A minibinder series against embryo-specific protein 3

The target was embryo-specific protein 3, from seed plants, and the sequence used may represent one domain of it. Its binding site spread over several strands and neighboring loops, a surface of mixed charged, aromatic and aliphatic side chains.

Target sequence: MKRLRILTVVAIAFTSLPVQGSSTICSYSVEIETTCAQSAATSDHVSVRFGDSEGNLIIVKHLNNPKPLYAAKGGVRRGGYGGFGRCAIDMFEASGQCMSQRVCYLYLKKVGSDDWRPGWVRVLHRQDGGRVVVPVSYMFYFRTFVPENVWYGFDYCHSKGGGFVPHVVSFNE

Starting binder sequence: SSEELLARLEAISAQMDRITEALFRSGLPPGPPGEENGPGSDADLQRALSAEYQRLDRESFRVREARAR

This is the structural model for those sequences.
């Protein structure tokens, strides 16, 4: 006697949508104002560190190769302009971990004794090969001479009213 | 003149610095240009000082554009 077992196959339709890889590299623009104050400009090396509340982080150890957004006519020096001129707004490219939330912390490190007074900093996401540029951070307003050789900036990610001013922080490297 | 426009930028910058110092002494961020402010805590004080900061920032942009022409 053959026992016929009716196997009810529940066809679970797995809609295989493309899974975006978690190791994708994203492209950002970092726009930095240097104020018009006297002695605001620097020739010192500047690093930036920024990220979101989910542990995504980008570090640029040396902001070089600036794209000046407002260059004085005839004032840009060939091969010699490293950014951070008085009254300047400079754009730098950065790439790394994709932000999954708003960029909520940003720190600057200036190495050397050439004083610098940054104005504002913001981060924009460069999408579609750079055709679309979307702001993705708070505006970080410095407007003070930054201390030398330390990370100095803001962390709004978990602030509940007490952390709105810039501060020094140590990161283990 | 380019010199007059630079002097205006310096004056605007100094005023924005004073507003920022006042806000920081009160534990408050300055108001930014554009859509996103830093998180605020005291609506009345922050709103008044941030509005003046934003006005000055817009004026500085206009002066930069005029100087670049």
């Amino acid at each position: 006697m053959k026992r016929l077992r009716i196997l009810t196959v529940v066809a679970i339709a797995f809609t295989s949508l493309p899974v975006q890889g978690s190791s994708t590299i994203c492209s950002y623009s970092v726009e930095i104002e240097t104020t018009c104050a006297q002695s605001a400009a620097t020739s010192d090396h500047v690093s930036v560190r920024f990220g979101d509340s989910e542990g995504n982080l980008i570090i640029v150890k040396h902001l070089n190769n600036p794209k000046p957004l407002y260059a004085a006519k005839g004032g840009v020096r060939r091969g010699g302009y490293g950014g951070f001129g008085r009254c300047a707004i400079d754009m730098f490219e950065a790439s790394g971990q994709c932000m999954s939330q708003r960029v909520c912390y940003l720190y600057l490190k200036k190495v050397g004794s050439d004083d610098w007074r940054p104005g504002w900093v913001r981060v924009l996401h460069r999408q579609d090969g750079g055709r679309v540029v979307v702001p993705v951070s708070y505006m970080f307003y410095f407007r003070t001479f930054v201390p030398e050789n330390v990370w100095y900036g803001f962390d709004y990610c978990h602030s509940k009213g007490g952390g709105f001013v810039p501060h020094v922080v140590s990161f283990n490297e | 003149s380019s010199e007059e426009l630079l002097a205006r930028l310096e004056a605007i910058s100094a005023q924005m610095d004073r507003i920022t110092e006042a806000l920081f002494r009160s534990g408050l961020p300055p108001g930014p240009p554009g859509e996103e402010n830093g998180p605020g805590s005291d609506a009345d004080l922050q709103r008044a000082l941030s509005a003046e900061y934003q006005r000055l920032d817009r004026e500085s942009f206009r002066v930069r554009e005029a100087r670049a022409r």

The 69-residue binder faced the site with two helices and the loop between them. All structures were modeled, so every effect on binding should be read as a prediction and not a measurement. Each variant was made from the best design so far, called the incumbent, and compared with it.

The first variant, F24A in the binder's first helix, ranked lower than the starting design. F24 had rested against target F154, V165 and P166, a nonpolar cluster well suited to a phenyl ring. With alanine, the binder could not be placed with confidence. A methyl group was probably too small to fill the space the ring had occupied.

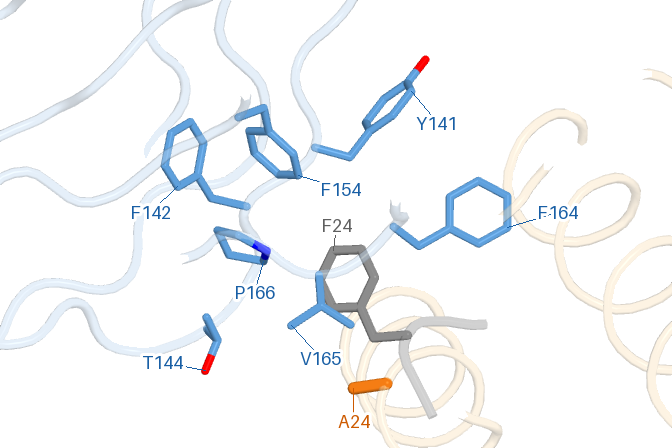
The binder replacement F24A, with the old side chain gray, the new one orange, and target residues including F154, V165 and P166 blue. In every panel, a dashed line is a polar contact in that particular model; the discussion ignores those that don't recur across predictions.

Pairing E10Q with F24L, both in the first helix, gave a variant that ranked far worse. Binder E10 had lain against target C36 and formed a salt bridge with target R86. Glutamine preserved the length but removed the charge, while leucine kept position 24 nonpolar but gave up the flat aromatic face. No reliable binding arrangement emerged, and the cost could not be divided between the replacements.

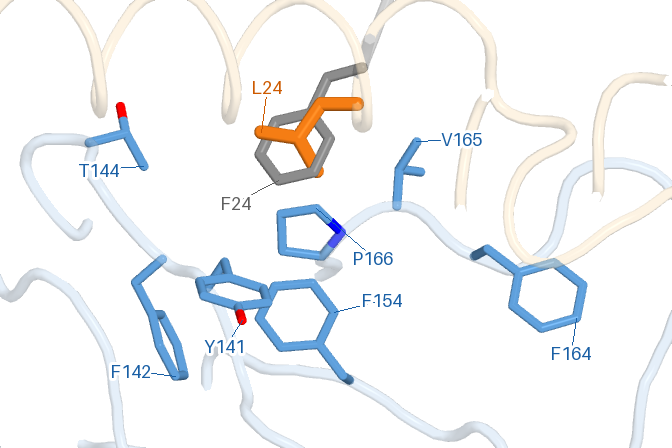
Binder F24L beside target F154, F164, V165 and P166.

The next variant combined P32D in the binder's loop with Y53V and R64S in its second helix, and was far inferior by the score. P32 had touched target Y141, and Y53 had leaned on target Y141 and R143. R64 had paired with target E33, hydrogen-bonded to the backbone of target C87 and lain along target I89. Valine and serine probably lacked the reach for these roles, and aspartate put a charge where proline had met an aromatic ring. The binder's position became uncertain, and no single replacement could be blamed.

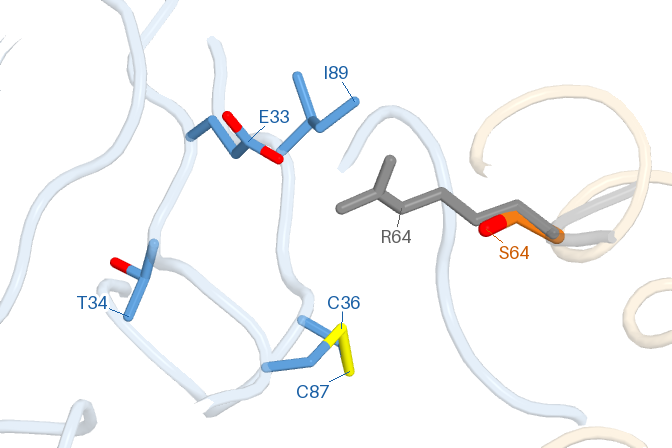
Binder R64S near target E33, C87 and I89, with the variant laid onto the earlier design's pose.

On its own, E10D in the first helix ranked below the incumbent. Aspartate retained the salt bridge to target R86 but, being a methylene shorter, lost the packing against target C36. New contacts elsewhere, of binder P32 with target Y138 and binder R64 with target E33, did not compensate. The length of the glutamate thus appeared to matter even when the charge was preserved.

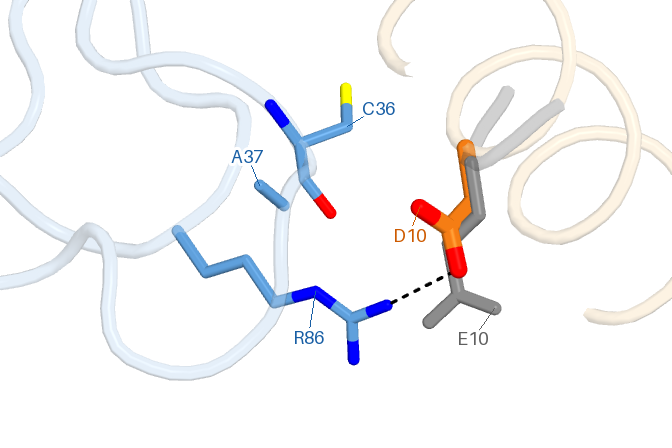
Binder E10D with target C36, A37 and R86.

Predicted affinity was far lower with D17P, in the middle of the first helix. Binder D17 had formed salt bridges with target R117 and R143, a natural role for a carboxylate between positive charges. Proline removed that charge and also lacked the backbone amide hydrogen that a helix normally uses. Either defect might explain why the model settled on no dependable pose.

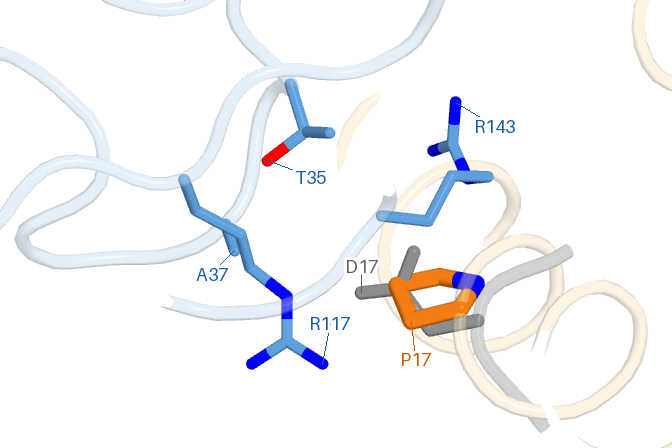
Binder D17P near target R117 and R143, with the variant superimposed on the earlier design's pose.

A variant carrying D17N with the loop replacements E36D and N37D also ranked far lower. Neither binder loop residue had been in steady contact with the target, whereas D17 had engaged target R117 and R143. Asparagine offered nearly the same shape without the charge, and the complex could no longer be modeled confidently. Loss of the salt bridges was the likeliest cause, although an effect on the loop was not excluded.

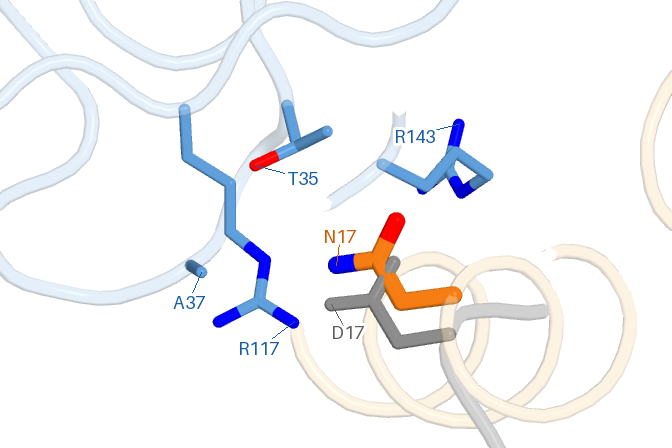
Binder D17N near target R117 and R143, shown in the earlier design's pose.

M16Q, in the first helix, ranked far better and became the incumbent. Methionine had packed against target R143, and glutamine did the same, while the backbone of nearby binder S13 gained a hydrogen bond to that arginine. A polar amide may have been a more compatible neighbor for the guanidinium group, letting it settle against the helix. The visible change was modest for so large a gain, but the gain belonged to this replacement alone.

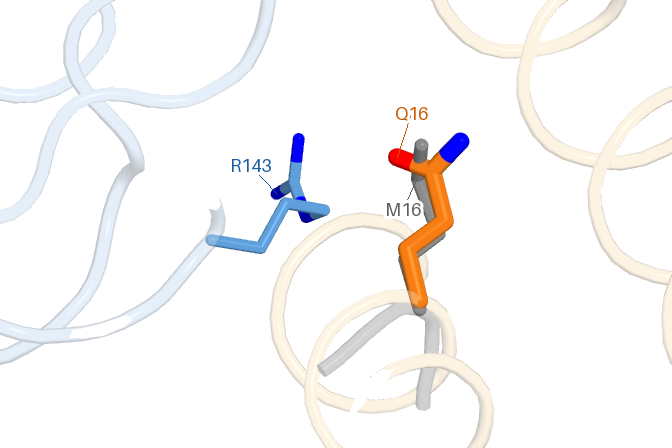
Binder M16Q beside target R143.

Against this new incumbent, the combination of E10L and D17N in the first helix with R64Q in the second was far inferior by the score. Each removed a charge that had been paired on the target: E10 with R86, D17 with R117 and R143, and R64 with E33. The binder adopted a different pose, in which L10 grazed target R131 and V132, N17 hydrogen-bonded to target R122, and Q64 met target V134 and the backbone of P135. The move suggested that the charged pairs had together helped to locate the binder.

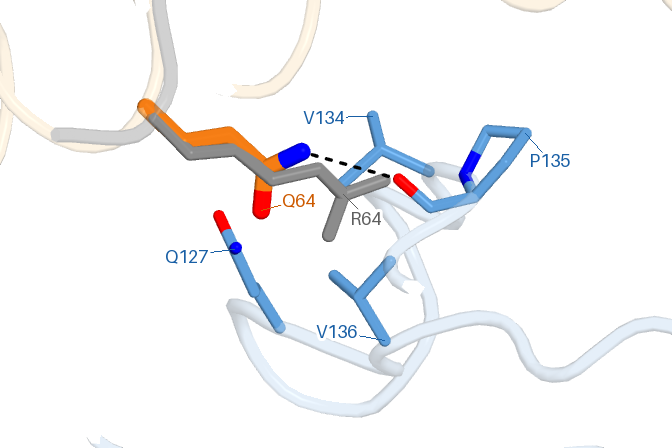
Binder R64Q near target V134 and P135, with the old binder laid onto the new pose.

Together, the first-helix replacements S13D, T20I and S26Y ranked far worse. Binder S13 had fitted against target C36, with hydrogen bonds to its backbone and to target R143. Aspartate gained a salt bridge to R143, but lost the bond to the C36 backbone and brought its negative charge close to target E33. Binder I20 kept the threonine's contact with R143 and added target Y141, Y26 found no steady partner, and D17 ceased to pack against target R117. Repulsion and a lost hydrogen bond at position 13 offered a plausible explanation, though S13D was not tested alone.

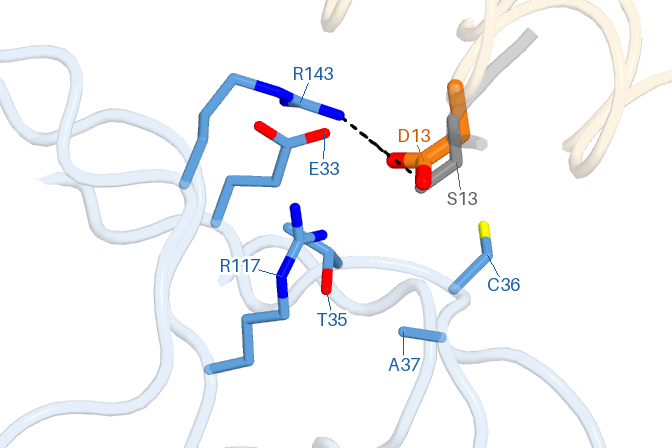
Binder S13D among target E33, C36, R117 and R143.

With S13W alone, predicted affinity was again far lower. The small serine had nestled between target C36 and R143, hydrogen-bonding on either side, and the tryptophan variant yielded no trustworthy pose. The indole probably neither fitted that space nor replaced the hydroxyl's bonds. Both replacements tried here were consistent with a need for a small, uncharged, polar side chain.

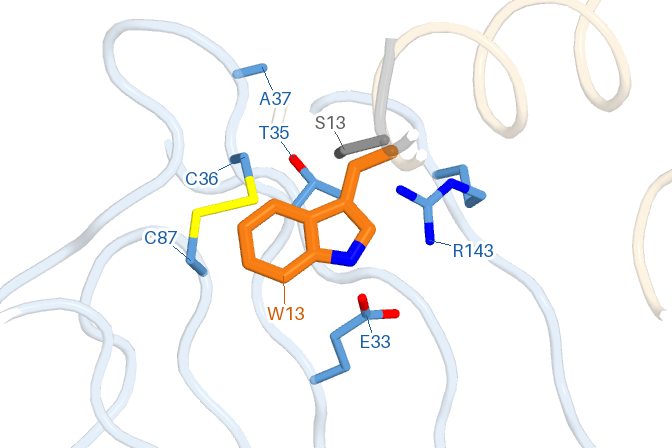
Binder S13W near target C36 and R143, with the variant placed in the earlier design's pose.

S26Y at the end of the first helix, joined by P30V and G31L in the loop, ranked higher, and all three replacements were carried forward. Valine preserved the proline's packing against target Y141, and leucine brushed the same ring, where glycine had made no steady contact. Position 26 remained off the interface. Relative to the incumbent, binder P32 gained packing against target M139 and Y141 and binder E35 gained a salt bridge to target R102, while binder F61 lost contact with target W120. The loop may have sat better around Y141, but no one replacement could be credited.

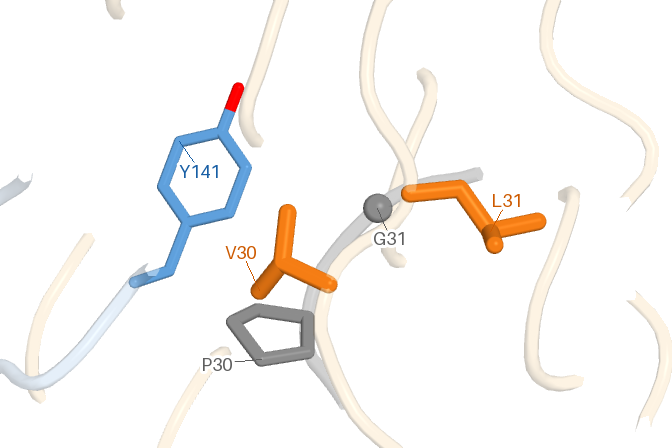
Binder P30V and G31L beside target Y141.

The variant with L6P, E10P and E21D, all in the first helix, ranked far below the updated incumbent. Binder position 6 lost its light contact with target K73 and C87. P10 still touched target C36 but could not pair with R86, and the shortened D21 only grazed target R117, where glutamate had made a salt bridge. Binder F24 also lost target T144 and F154, and binder P32 lost target M139. The prolines may have distorted the helix, compounding the loss of the charged pairs.

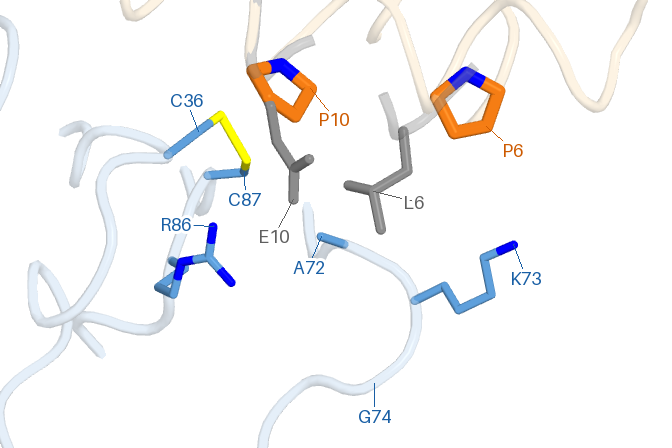
Binder E10P and L6P with target C36, K73, R86 and C87.

The loop replacements E35T and P39D proved superior by the score and entered the incumbent. Binder E35 had formed the salt bridge to target R102, and P39 had rested on target F164, yet neither new residue touched the target steadily. Elsewhere, binder P29 gained contact with target G163, and binder F61 returned to target W120. The local contacts did not explain the improvement, which may have come from a change in how the whole binder was seated.

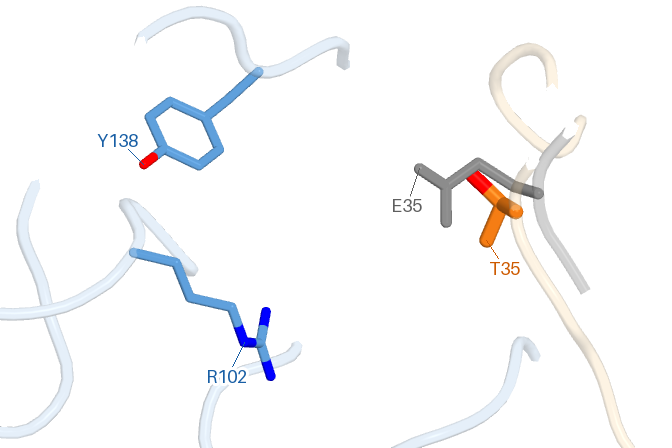
Binder E35T with target R102 and Y138.

Predicted affinity fell far lower when L6E and T20W in the first helix were combined with L28F in the loop. Binder position 6 exchanged a slight contact with target C87 for packing against K73. W20 stayed against target R143 and added hydrogen bonding to the backbone of Y141 and F142, while F28 lost the leucine's light contacts with target G162 through V165. Binder F24 parted from target T144, and binder P32 from target M139 and Y141. The larger rings may have displaced their neighbors, though their effects were not separated from that of L6E.

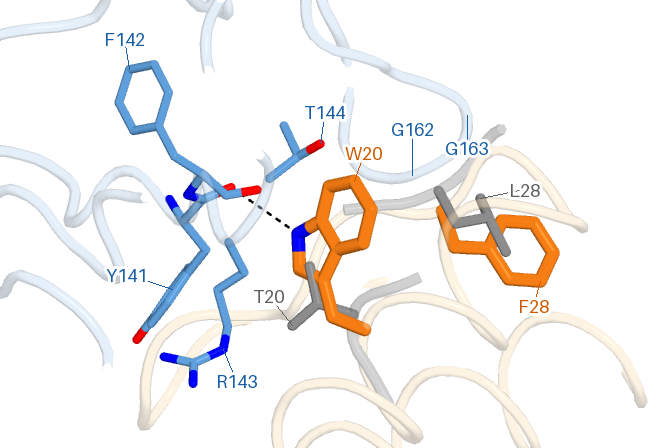
Binder T20W and L28F near target Y141, F142, R143, G162 and G163.

Q46L, in the second helix, ranked worse than the incumbent. The glutamine had only skimmed target G162, and leucine made no lasting contact. The binder's loop also lost packing, at P29 against target G163 and at P32 against target M139 and Y141. Q46 may therefore have helped indirectly, by supporting the position of the loop.

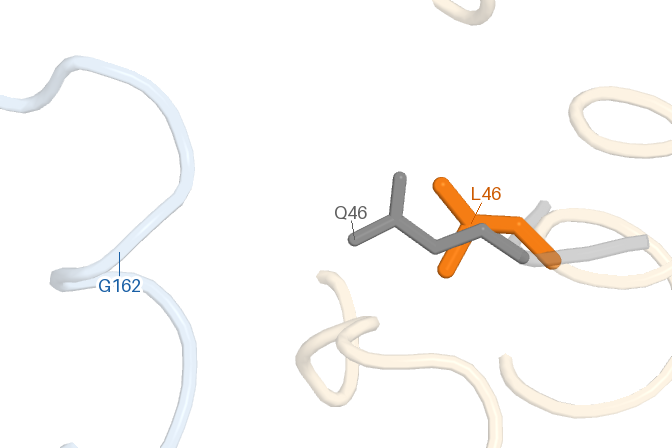
Binder Q46L beside target G162.

The best design of the series carried M16Q, S26Y, P30V, G31L, E35T and P39D. It ranked far better than the start, and its interface was predicted with confidence.

Final binder sequence: SSEELLARLEAISAQQDRITEALFRYGLPVLPPGTENGDGSDADLQRALSAEYQRLDRESFRVREARAR

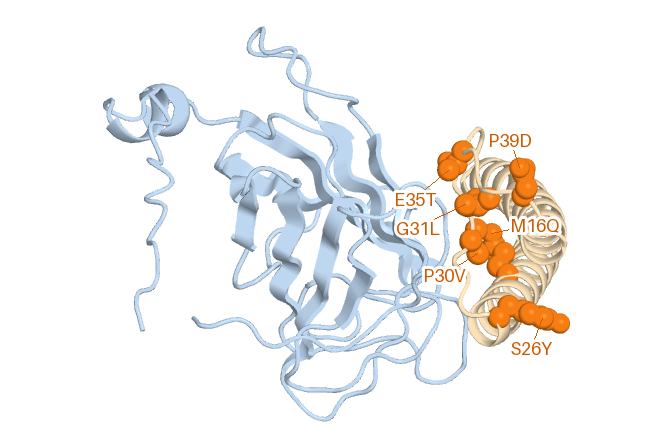
The whole final complex, with the target pale blue, the binder pale orange, and side chains that differ from the start as orange spheres.

Overall, the predictions favored a first helix that met the target's arginines with acidic and polar side chains: glutamate at binder position 10 for target R86 and C36, aspartate at 17 for R117 and R143, and glutamate at 21 for R117. Around target R143 they favored a small serine at binder position 13 and glutamine over methionine at 16. The nonpolar target patch of F154, V165 and P166 was best served by phenylalanine at 24. The preferred designs also laid nonpolar loop residues at 30 and 32 against target Y141, with tyrosine at 53 against Y141 and R143 and arginine at 64 paired with E33, although these positions, like 21, were changed only in combination.

The predictions disfavored variants that neutralized or shortened the charged residues of the helices, put proline in the first helix, placed bulk or negative charge at 13, or shrank the side chain at 24. They also disfavored changes that loosened the loop's packing, even from a marginal position such as 46. An added salt bridge or hydrogen bond was no assurance of higher predicted affinity when the surrounding contacts suffered.